Editing a nanobody against an Alicyclobacillus post-transcriptional regulator

The target is a post-transcriptional regulator from Alicyclobacillus, or possibly one domain of it.

Target sequence: MNPQEAPHIRPYITELMSLCATKVEEFRLLGYEEVNLDDVWRFVCAKLPNDAPIHRIVDFILSIRVMDFMNYQTIEAFRGEL

Starting nanobody: EVQLLESGGGLVQPGGSLRLSCAASGFALDDYLTSWVRQAPGKGPEWVSGIAKKGGHTYYADSVKGRFTISRDNSKNTLYLQMNSLRAEDTAVYYCARVRMGGSEDRKLYRGQGTLVTVSS

Predicted starting complex, target first:
């Protein structure tokens, strides 16, 4: 399911995408340059339920470590779930 | 032709050390993020460590931090994993992997056949 289509998320999607973009820049400064906005958002959607409240989504995005993301992407590819 | 060949596994006692090697061909290691992934018998794959492309930032799973060290020798195009203070739970087949990361639909994984590490008393 695409959480961007959820009624409680849709009004805030621009702000949420901005937070994800900030995270992308953080990862690039830490040497992880092969990441884009969609990759970060897909990670958020994989880790949180579709009915998660906005503040939980914001807190989660702000707390992602680069190694958590590196782990997720590597294992996803290893299992063939692209 | 992209290839990765892992070696250096074996049987070791708890507390022991091993160094794994991953010889890469068909690409330059410092142009890609590369990782070590392990899979214990009957378990799903577990990410162990990664090293960023140029600049060489290194990252570790919490379970191995302080015991394992990833490194890269660009002149030999070889990735290494130094494993110290080995424990029974480190028993697994270890793979080195290159994953194209990003928004591209092309997320092809390259990995070798793995090298077995057995930690047993």
């Amino acid at each position: 399911m695409n959480p961007q289509e959820a009624p409680h998320i849709r009004p805030y999607i621009t702000e949420l995408m901005s937070l994800c973009a900030t995270k992308v820049e953080e990862f690039r400064l830490l040497g992880y340059e092969e990441v884009n906005l969609d990759d970060v958002w897909r990670f958020v959607c994989a880790k949180l339920p579709n009915d998660a409240p906005i503040h939980r989504i914001v807190d989660f995005i702000l707390s992602i470590r680069v190694m958590d993301f590196m782990n997720y992407q590597t294992i996803e590819a290893f299992r063939g779930e692209l | 032709e992209v290839q990765l060949l892992e070696s250096g596994g074996g049987l070791v006692q708890p507390g022991g050390s091993l160094r794994l090697s991953c010889a890469a061909s068909g690409f330059a290691l410092d142009d890609y993020l590369t990782s070590w992934v392990r899979q214990a018998p009957g378990k799903g794959p577990e990410w162990v460590s990664g090293i960023a492309k140029k600049g060489g930032h290194t990252y570790y799973a919490d379970s191995v931090k302080g015991r394992f060290t990833i490194s890269r020798d660009n002149s030999k195009n070889t990735l290494y994993l130094q494993m110290n203070s080995l424990r029974a739970e480190d028993t697994a087949v270890y793979y080195c992997a290159r994953v194209r990361m990003g928004g591209s639909e092309d997320r092809k994984l390259y990995r070798g056949q793995g090298t077995l590490v057995t930690v047993s008393s």

The site has two parts. A helical stretch of the target presents the hydrophobic Val66, Met67, Met70, Ile75 and Phe78, largely to the nanobody's framework. Beside it, a loop from Gly31 to Asn36 offers Tyr32, Glu33 and Glu34 to the CDRs, with Asp39 and Arg42 nearby. Numbering is sequential along each chain and follows no antibody scheme. Every structure and binding effect described here is computed, not measured.

1. The first mutant has lysine in place of Leu33, a CDR1 residue that rests against the target's Tyr32 and Met70. The edit is predicted to be neutral, and the starting design remains the current lead. Lysine keeps both contacts and reaches the target's Glu34, but binder Gly102 loses its backbone hydrogen bond to that glutamate, so gain and loss may cancel.

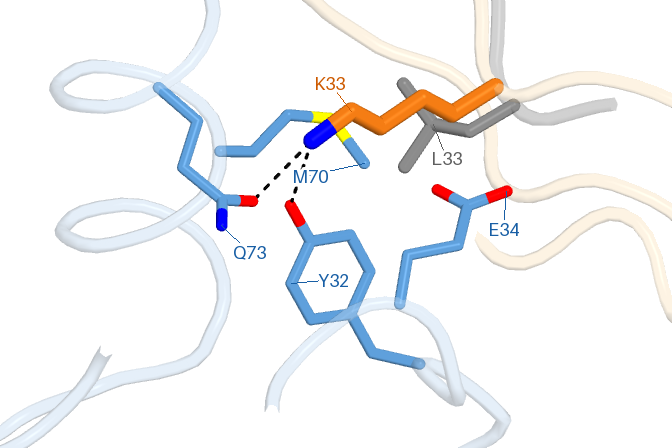
Lysine in place of Leu33, with the old side chain gray, the new one orange, and target residues Tyr32, Glu34, Met70 and Gln73 blue. Here and below, any dashes link polar atoms that lie close in one sampled model; the text goes by what most predictions agree on, which may be fewer bonds.

2. Methionine goes in place of Ala52 in CDR2, where alanine only grazes the target's Gly31. Predicted affinity is higher, and this mutant becomes the current lead. Met52 lies against the target's Gly31, Tyr32, Val66 and Met70. Its long, flexible, nonpolar side chain probably fills space between loop and helix that alanine leaves empty.

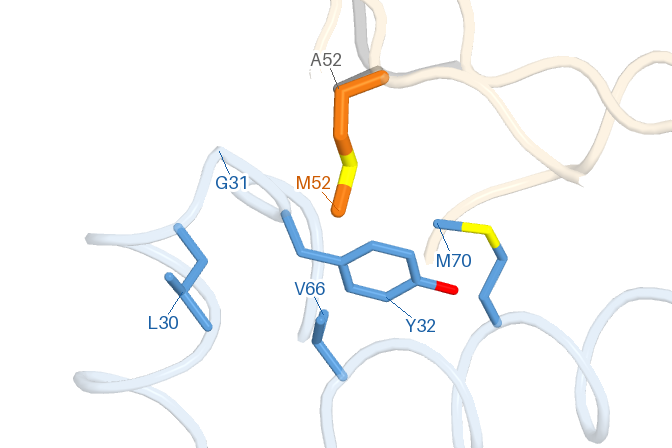
Methionine in place of Ala52, among target residues Leu30, Gly31, Tyr32, Val66 and Met70.

3. This mutant combines methionine in place of Thr34 in CDR1 with valine in place of Met101 in CDR3. Thr34 has no lasting target contact, and Met101 just brushes the target's Tyr32 and Glu34. The pair scores level with the current lead and is not kept. Met34 finds no partner, while Val101 meets the target's Tyr32 and Gln73 to no evident benefit.

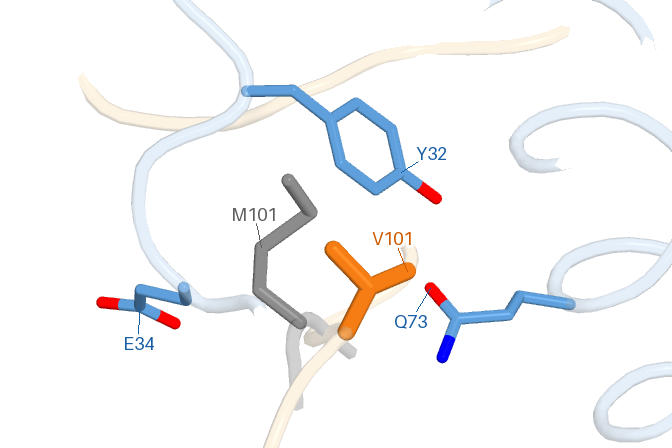
Valine in place of Met101, with target residues Tyr32, Glu34 and Gln73.

4. Serine in place of Met52 comes with leucine in place of Gly102. The methionine spans the target's loop and helix, and the CDR3 glycine makes a backbone hydrogen bond with target Glu34. The modelled interaction gets weaker. Ser52 touches only the target's Gly31, and Leu102 trades the hydrogen bond for contact with target Gln73. Either loss could be responsible.

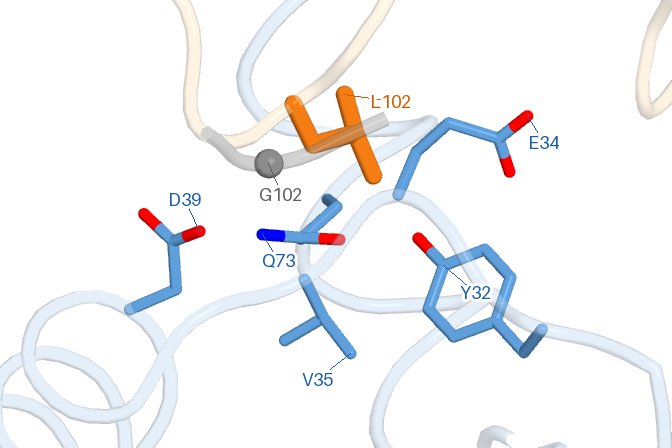
Leucine in place of Gly102, with target residues Tyr32, Glu34, Asp39 and Gln73.

5. Valine in place of Met101 now appears alone, replacing a side chain that skims the target's Tyr32 and Glu34. Predicted affinity is essentially unchanged, and Met101 stays. Valine sits against both residues and the target's Gln73, so extra packing here seems to add little.

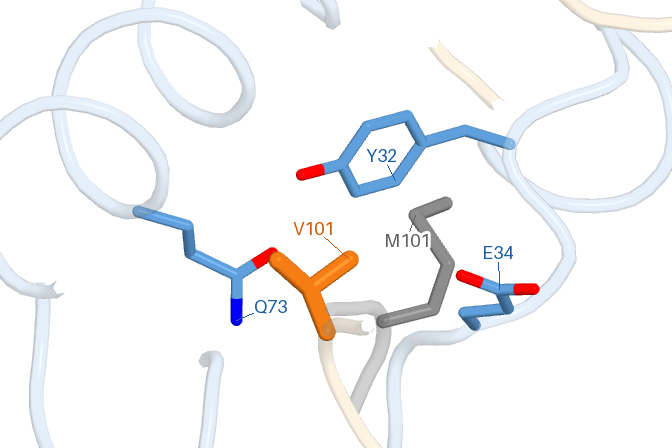
Valine in place of Met101, beside target residues Tyr32, Glu34 and Gln73.

6. Arginine goes in place of Gly50, a CDR2 residue in faint contact with the target's Met70. The edit is predicted to be severely damaging. Arginine lies on Met70 and hydrogen-bonds to the target's Asn71, but binder Trp47 and Tyr59 both lose Met70, and Tyr59 also loses target Val66. A bulky, charged side chain probably pushes these aromatic rings off the hydrophobic patch.

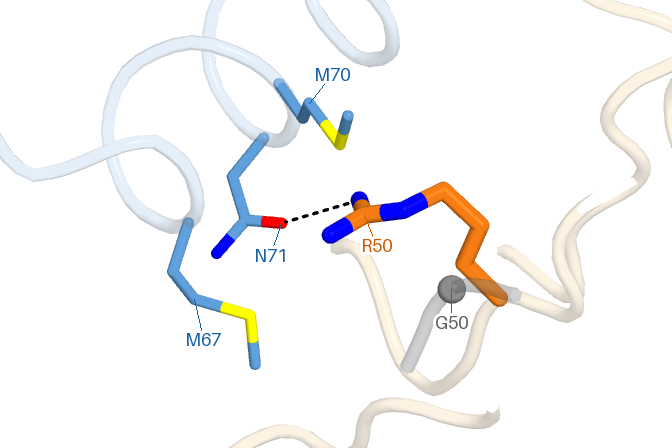
Arginine in place of Gly50, with target residues Met67, Met70 and Asn71.

7. Here serine in place of Met52 accompanies tyrosine in place of Arg107. Met52 contacts the target's Gly31, Tyr32, Val66 and Met70, while Arg107, in CDR3, lies near the like charge of target Arg42. The mutant scores below the current lead. Tyr107 touches and hydrogen-bonds to the target's Gln73, but Ser52 hardly reaches the target. Both serine-bearing mutants fall behind, which suggests that the lost methionine packing matters, although neither isolates it.

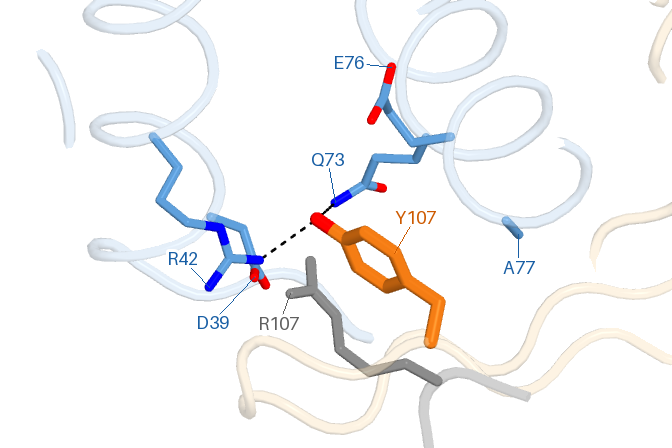
Tyrosine in place of Arg107, with target residues Asp39, Arg42 and Gln73.

8. The edit is serine in place of Asp106, a CDR3 residue with no persistent target contact. It is predicted to be neutral, and the current lead stands. Serine also stays clear of the target, which may be why removing the charge matters little.

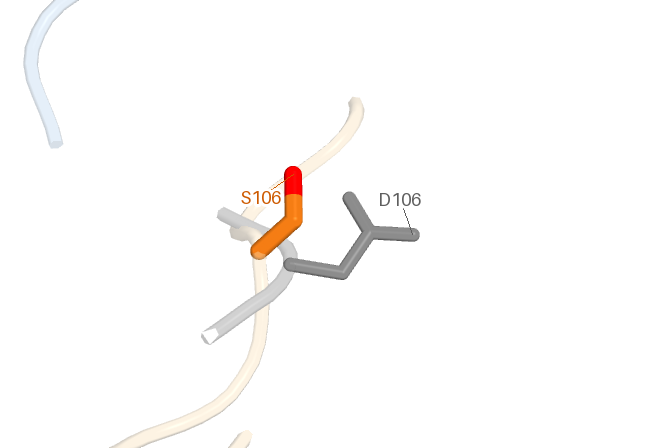
Serine in place of Asp106, with no target residue near enough to draw.

9. Asparagine goes in place of Lys54, which sits in CDR2 without a regular partner on the target. The modelled interaction is about as strong as before, and the edit is not carried forward. Asparagine finds no partner either, as expected of a peripheral position.

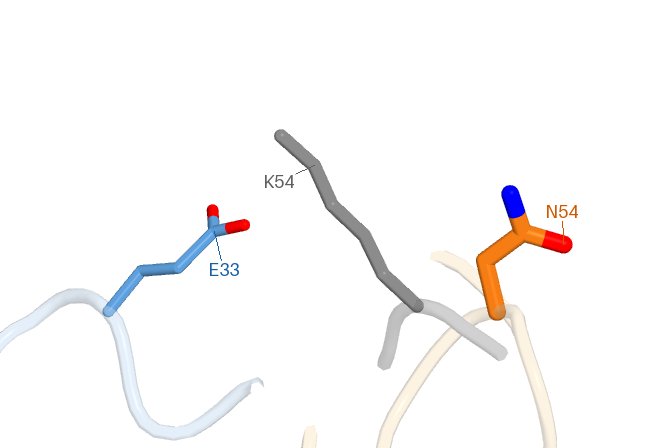
Asparagine in place of Lys54, with the target's Glu33.

10. CDR3 receives lysine in place of Arg100 and valine in place of Gly102. The arginine grazes the target's Gln73, and the glycine bonds to the backbone of target Glu34. The pair is predicted to be tolerated, without displacing the current lead. Lys100 makes no stable contact, and Val102 leans on Glu34 without the hydrogen bond, which therefore looks dispensable.

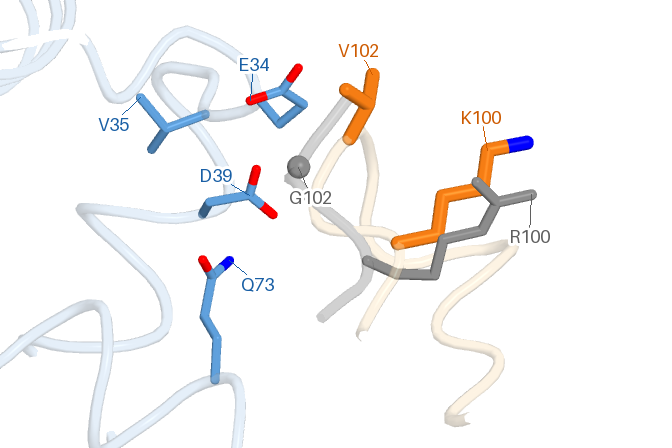
Valine in place of Gly102 and lysine in place of Arg100, with target residues Glu34, Val35, Asp39 and Gln73.

11. Alanine in place of Leu33 is paired with serine in place of Asp106. The leucine touches the target's Tyr32 and Met70, while the aspartate has no steady partner. Predicted affinity is much higher, and both edits join Met52 in the current lead. Ala33 keeps only Tyr32, and Ser106 remains out of contact. Binder Met52 gains target Leu30, and binder Lys53 forms a backbone hydrogen bond with target Gly31, although binder Trp47 and Tyr59 lose Met70. Since Ser106 alone is neutral, the alanine is the likelier cause, perhaps with the serine's help. A side chain shorter than leucine or lysine may let CDR2 settle against the target's loop.

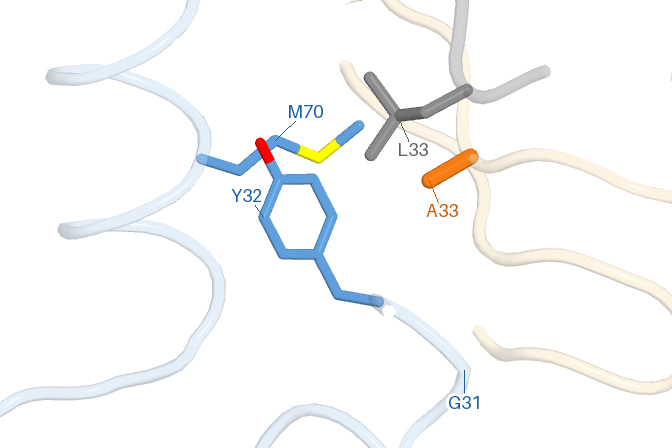
Alanine in place of Leu33, with target residues Gly31, Tyr32 and Met70.

12. This mutant has lysine in place of Met101 and serine in place of Arg107. In the current lead, Met101 rests on target Glu34, while Arg107 touches the target's Gln73 and forms a salt bridge with its Asp39, near its Arg42. Predicted affinity holds steady, and neither edit is kept. Lys101 takes over both the bridge and the proximity to Arg42 and adds a backbone hydrogen bond to Glu34, while Ser107 hydrogen-bonds to Gln73. One positive charge apparently stands in for the other.

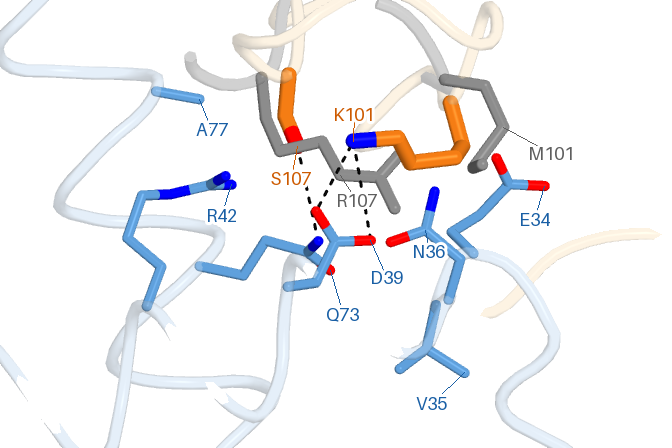
Lysine in place of Met101 and serine in place of Arg107, with target residues Glu34, Asp39, Arg42 and Gln73.

13. Phenylalanine in place of Tyr59 removes the hydroxyl from a CDR2 ring lying on the target's Val66 and Met67. The edit is predicted to be deleterious. The ring keeps both partners, so its own contacts do not explain the result. The cost may be indirect, since target Gly31 loses its contact with binder Met52 and its backbone bond with binder Lys53.

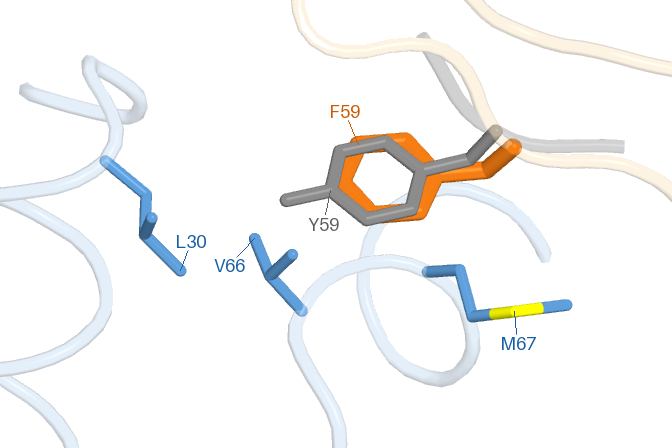
Phenylalanine in place of Tyr59, with target residues Leu30, Val66 and Met67.

14. Tyrosine in place of Lys53 comes with asparagine in place of Arg107. Lys53 has a backbone bond to the target's Gly31 and a salt bridge to its Glu33, and Arg107 pairs with target Asp39. The modelled interaction gets far weaker. Tyr53 still hydrogen-bonds to Gly31, but Asn107 only skims the target's Gln73 and Ala77. Losing both salt bridges is a plausible cause, even though binder Lys54 picks up Glu33. The two edits' shares cannot be separated.

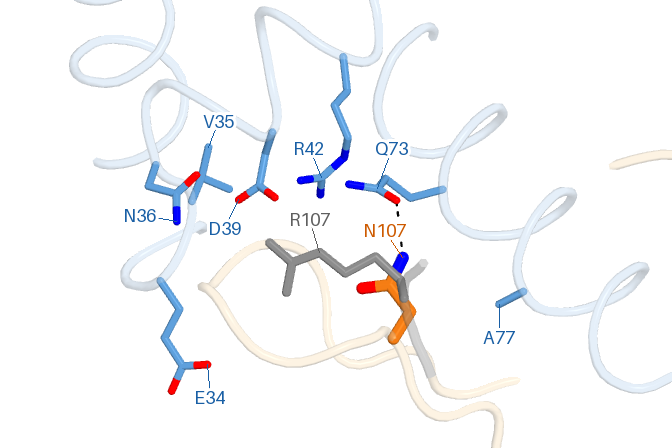
Asparagine in place of Arg107, with target residues Asp39, Arg42, Gln73 and Ala77.

15. The edits are alanine in place of the binder's own Tyr32, which brushes target Glu34, and lysine in place of Arg100, which now has no lasting contact. The mutant scores about even with the current lead and is not kept. Ala32 is out of contact while Lys100 meets Glu34, probably a minor exchange at the rim of the interface.

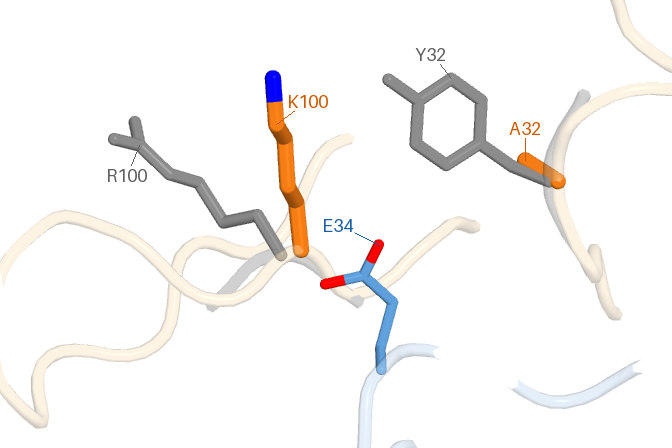
Lysine in place of Arg100 and alanine in place of binder Tyr32, with the target's Glu34.

16. Phenylalanine goes in place of Leu109, a CDR3 residue nestled against the target's Ala77, Phe78 and Glu81. Predicted affinity is lower. The ring keeps Ala77 and Phe78 but loses Glu81. Farther away, binder Met52 leaves the target's Leu30 and Gly31 for its Val66, and binder Lys53 loses its backbone bond. The larger side chain may shift the nanobody at the expense of its fit to the loop.

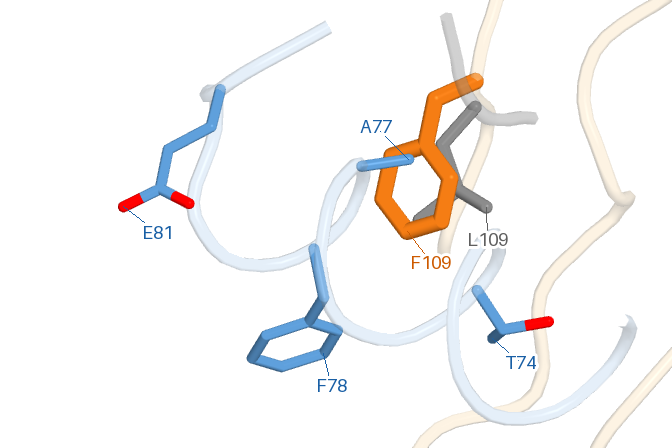
Phenylalanine in place of Leu109, with target residues Thr74, Ala77, Phe78 and Glu81.

The best design is mutant 11, which scores far above the start. It carries alanine in place of Leu33, methionine in place of Ala52 and serine in place of Asp106.

Final sequence: EVQLLESGGGLVQPGGSLRLSCAASGFALDDYATSWVRQAPGKGPEWVSGIMKKGGHTYYADSVKGRFTISRDNSKNTLYLQMNSLRAEDTAVYYCARVRMGGSESRKLYRGQGTLVTVSS

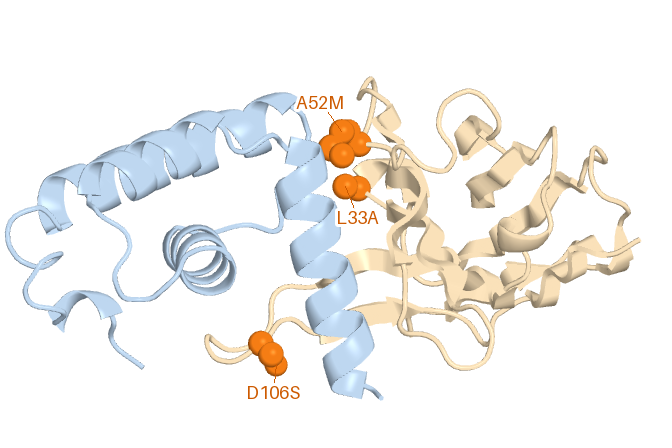
The final complex, with the target pale blue, the binder pale orange, and side chains that differ from the start as orange spheres.

The predictions favor a binder that covers the target's hydrophobic helix while fitting closely to the neighboring loop. Binder Val37, Pro45, Trp47, Tyr95, Val99 and Arg111 supply much of the helix contact, though none is varied here. At the loop, the favored combination is a long nonpolar side chain at binder position 52 and a small one at 33. Tyrosine is preferred to phenylalanine at 59, and leucine to phenylalanine at 109. Positive charges appear to suit the target's Glu33 and Asp39, the first met by binder Lys53 and the second from position 107 or 101.

The predictions argue against arginine at binder position 50, where glycine leaves room for the aromatic rings, against removing the charges at 53 and 107 together, and probably against serine at 52. Edits at 54, 100 and 101 change little, and a new contact is no sign of predicted gain when it unsettles contacts elsewhere.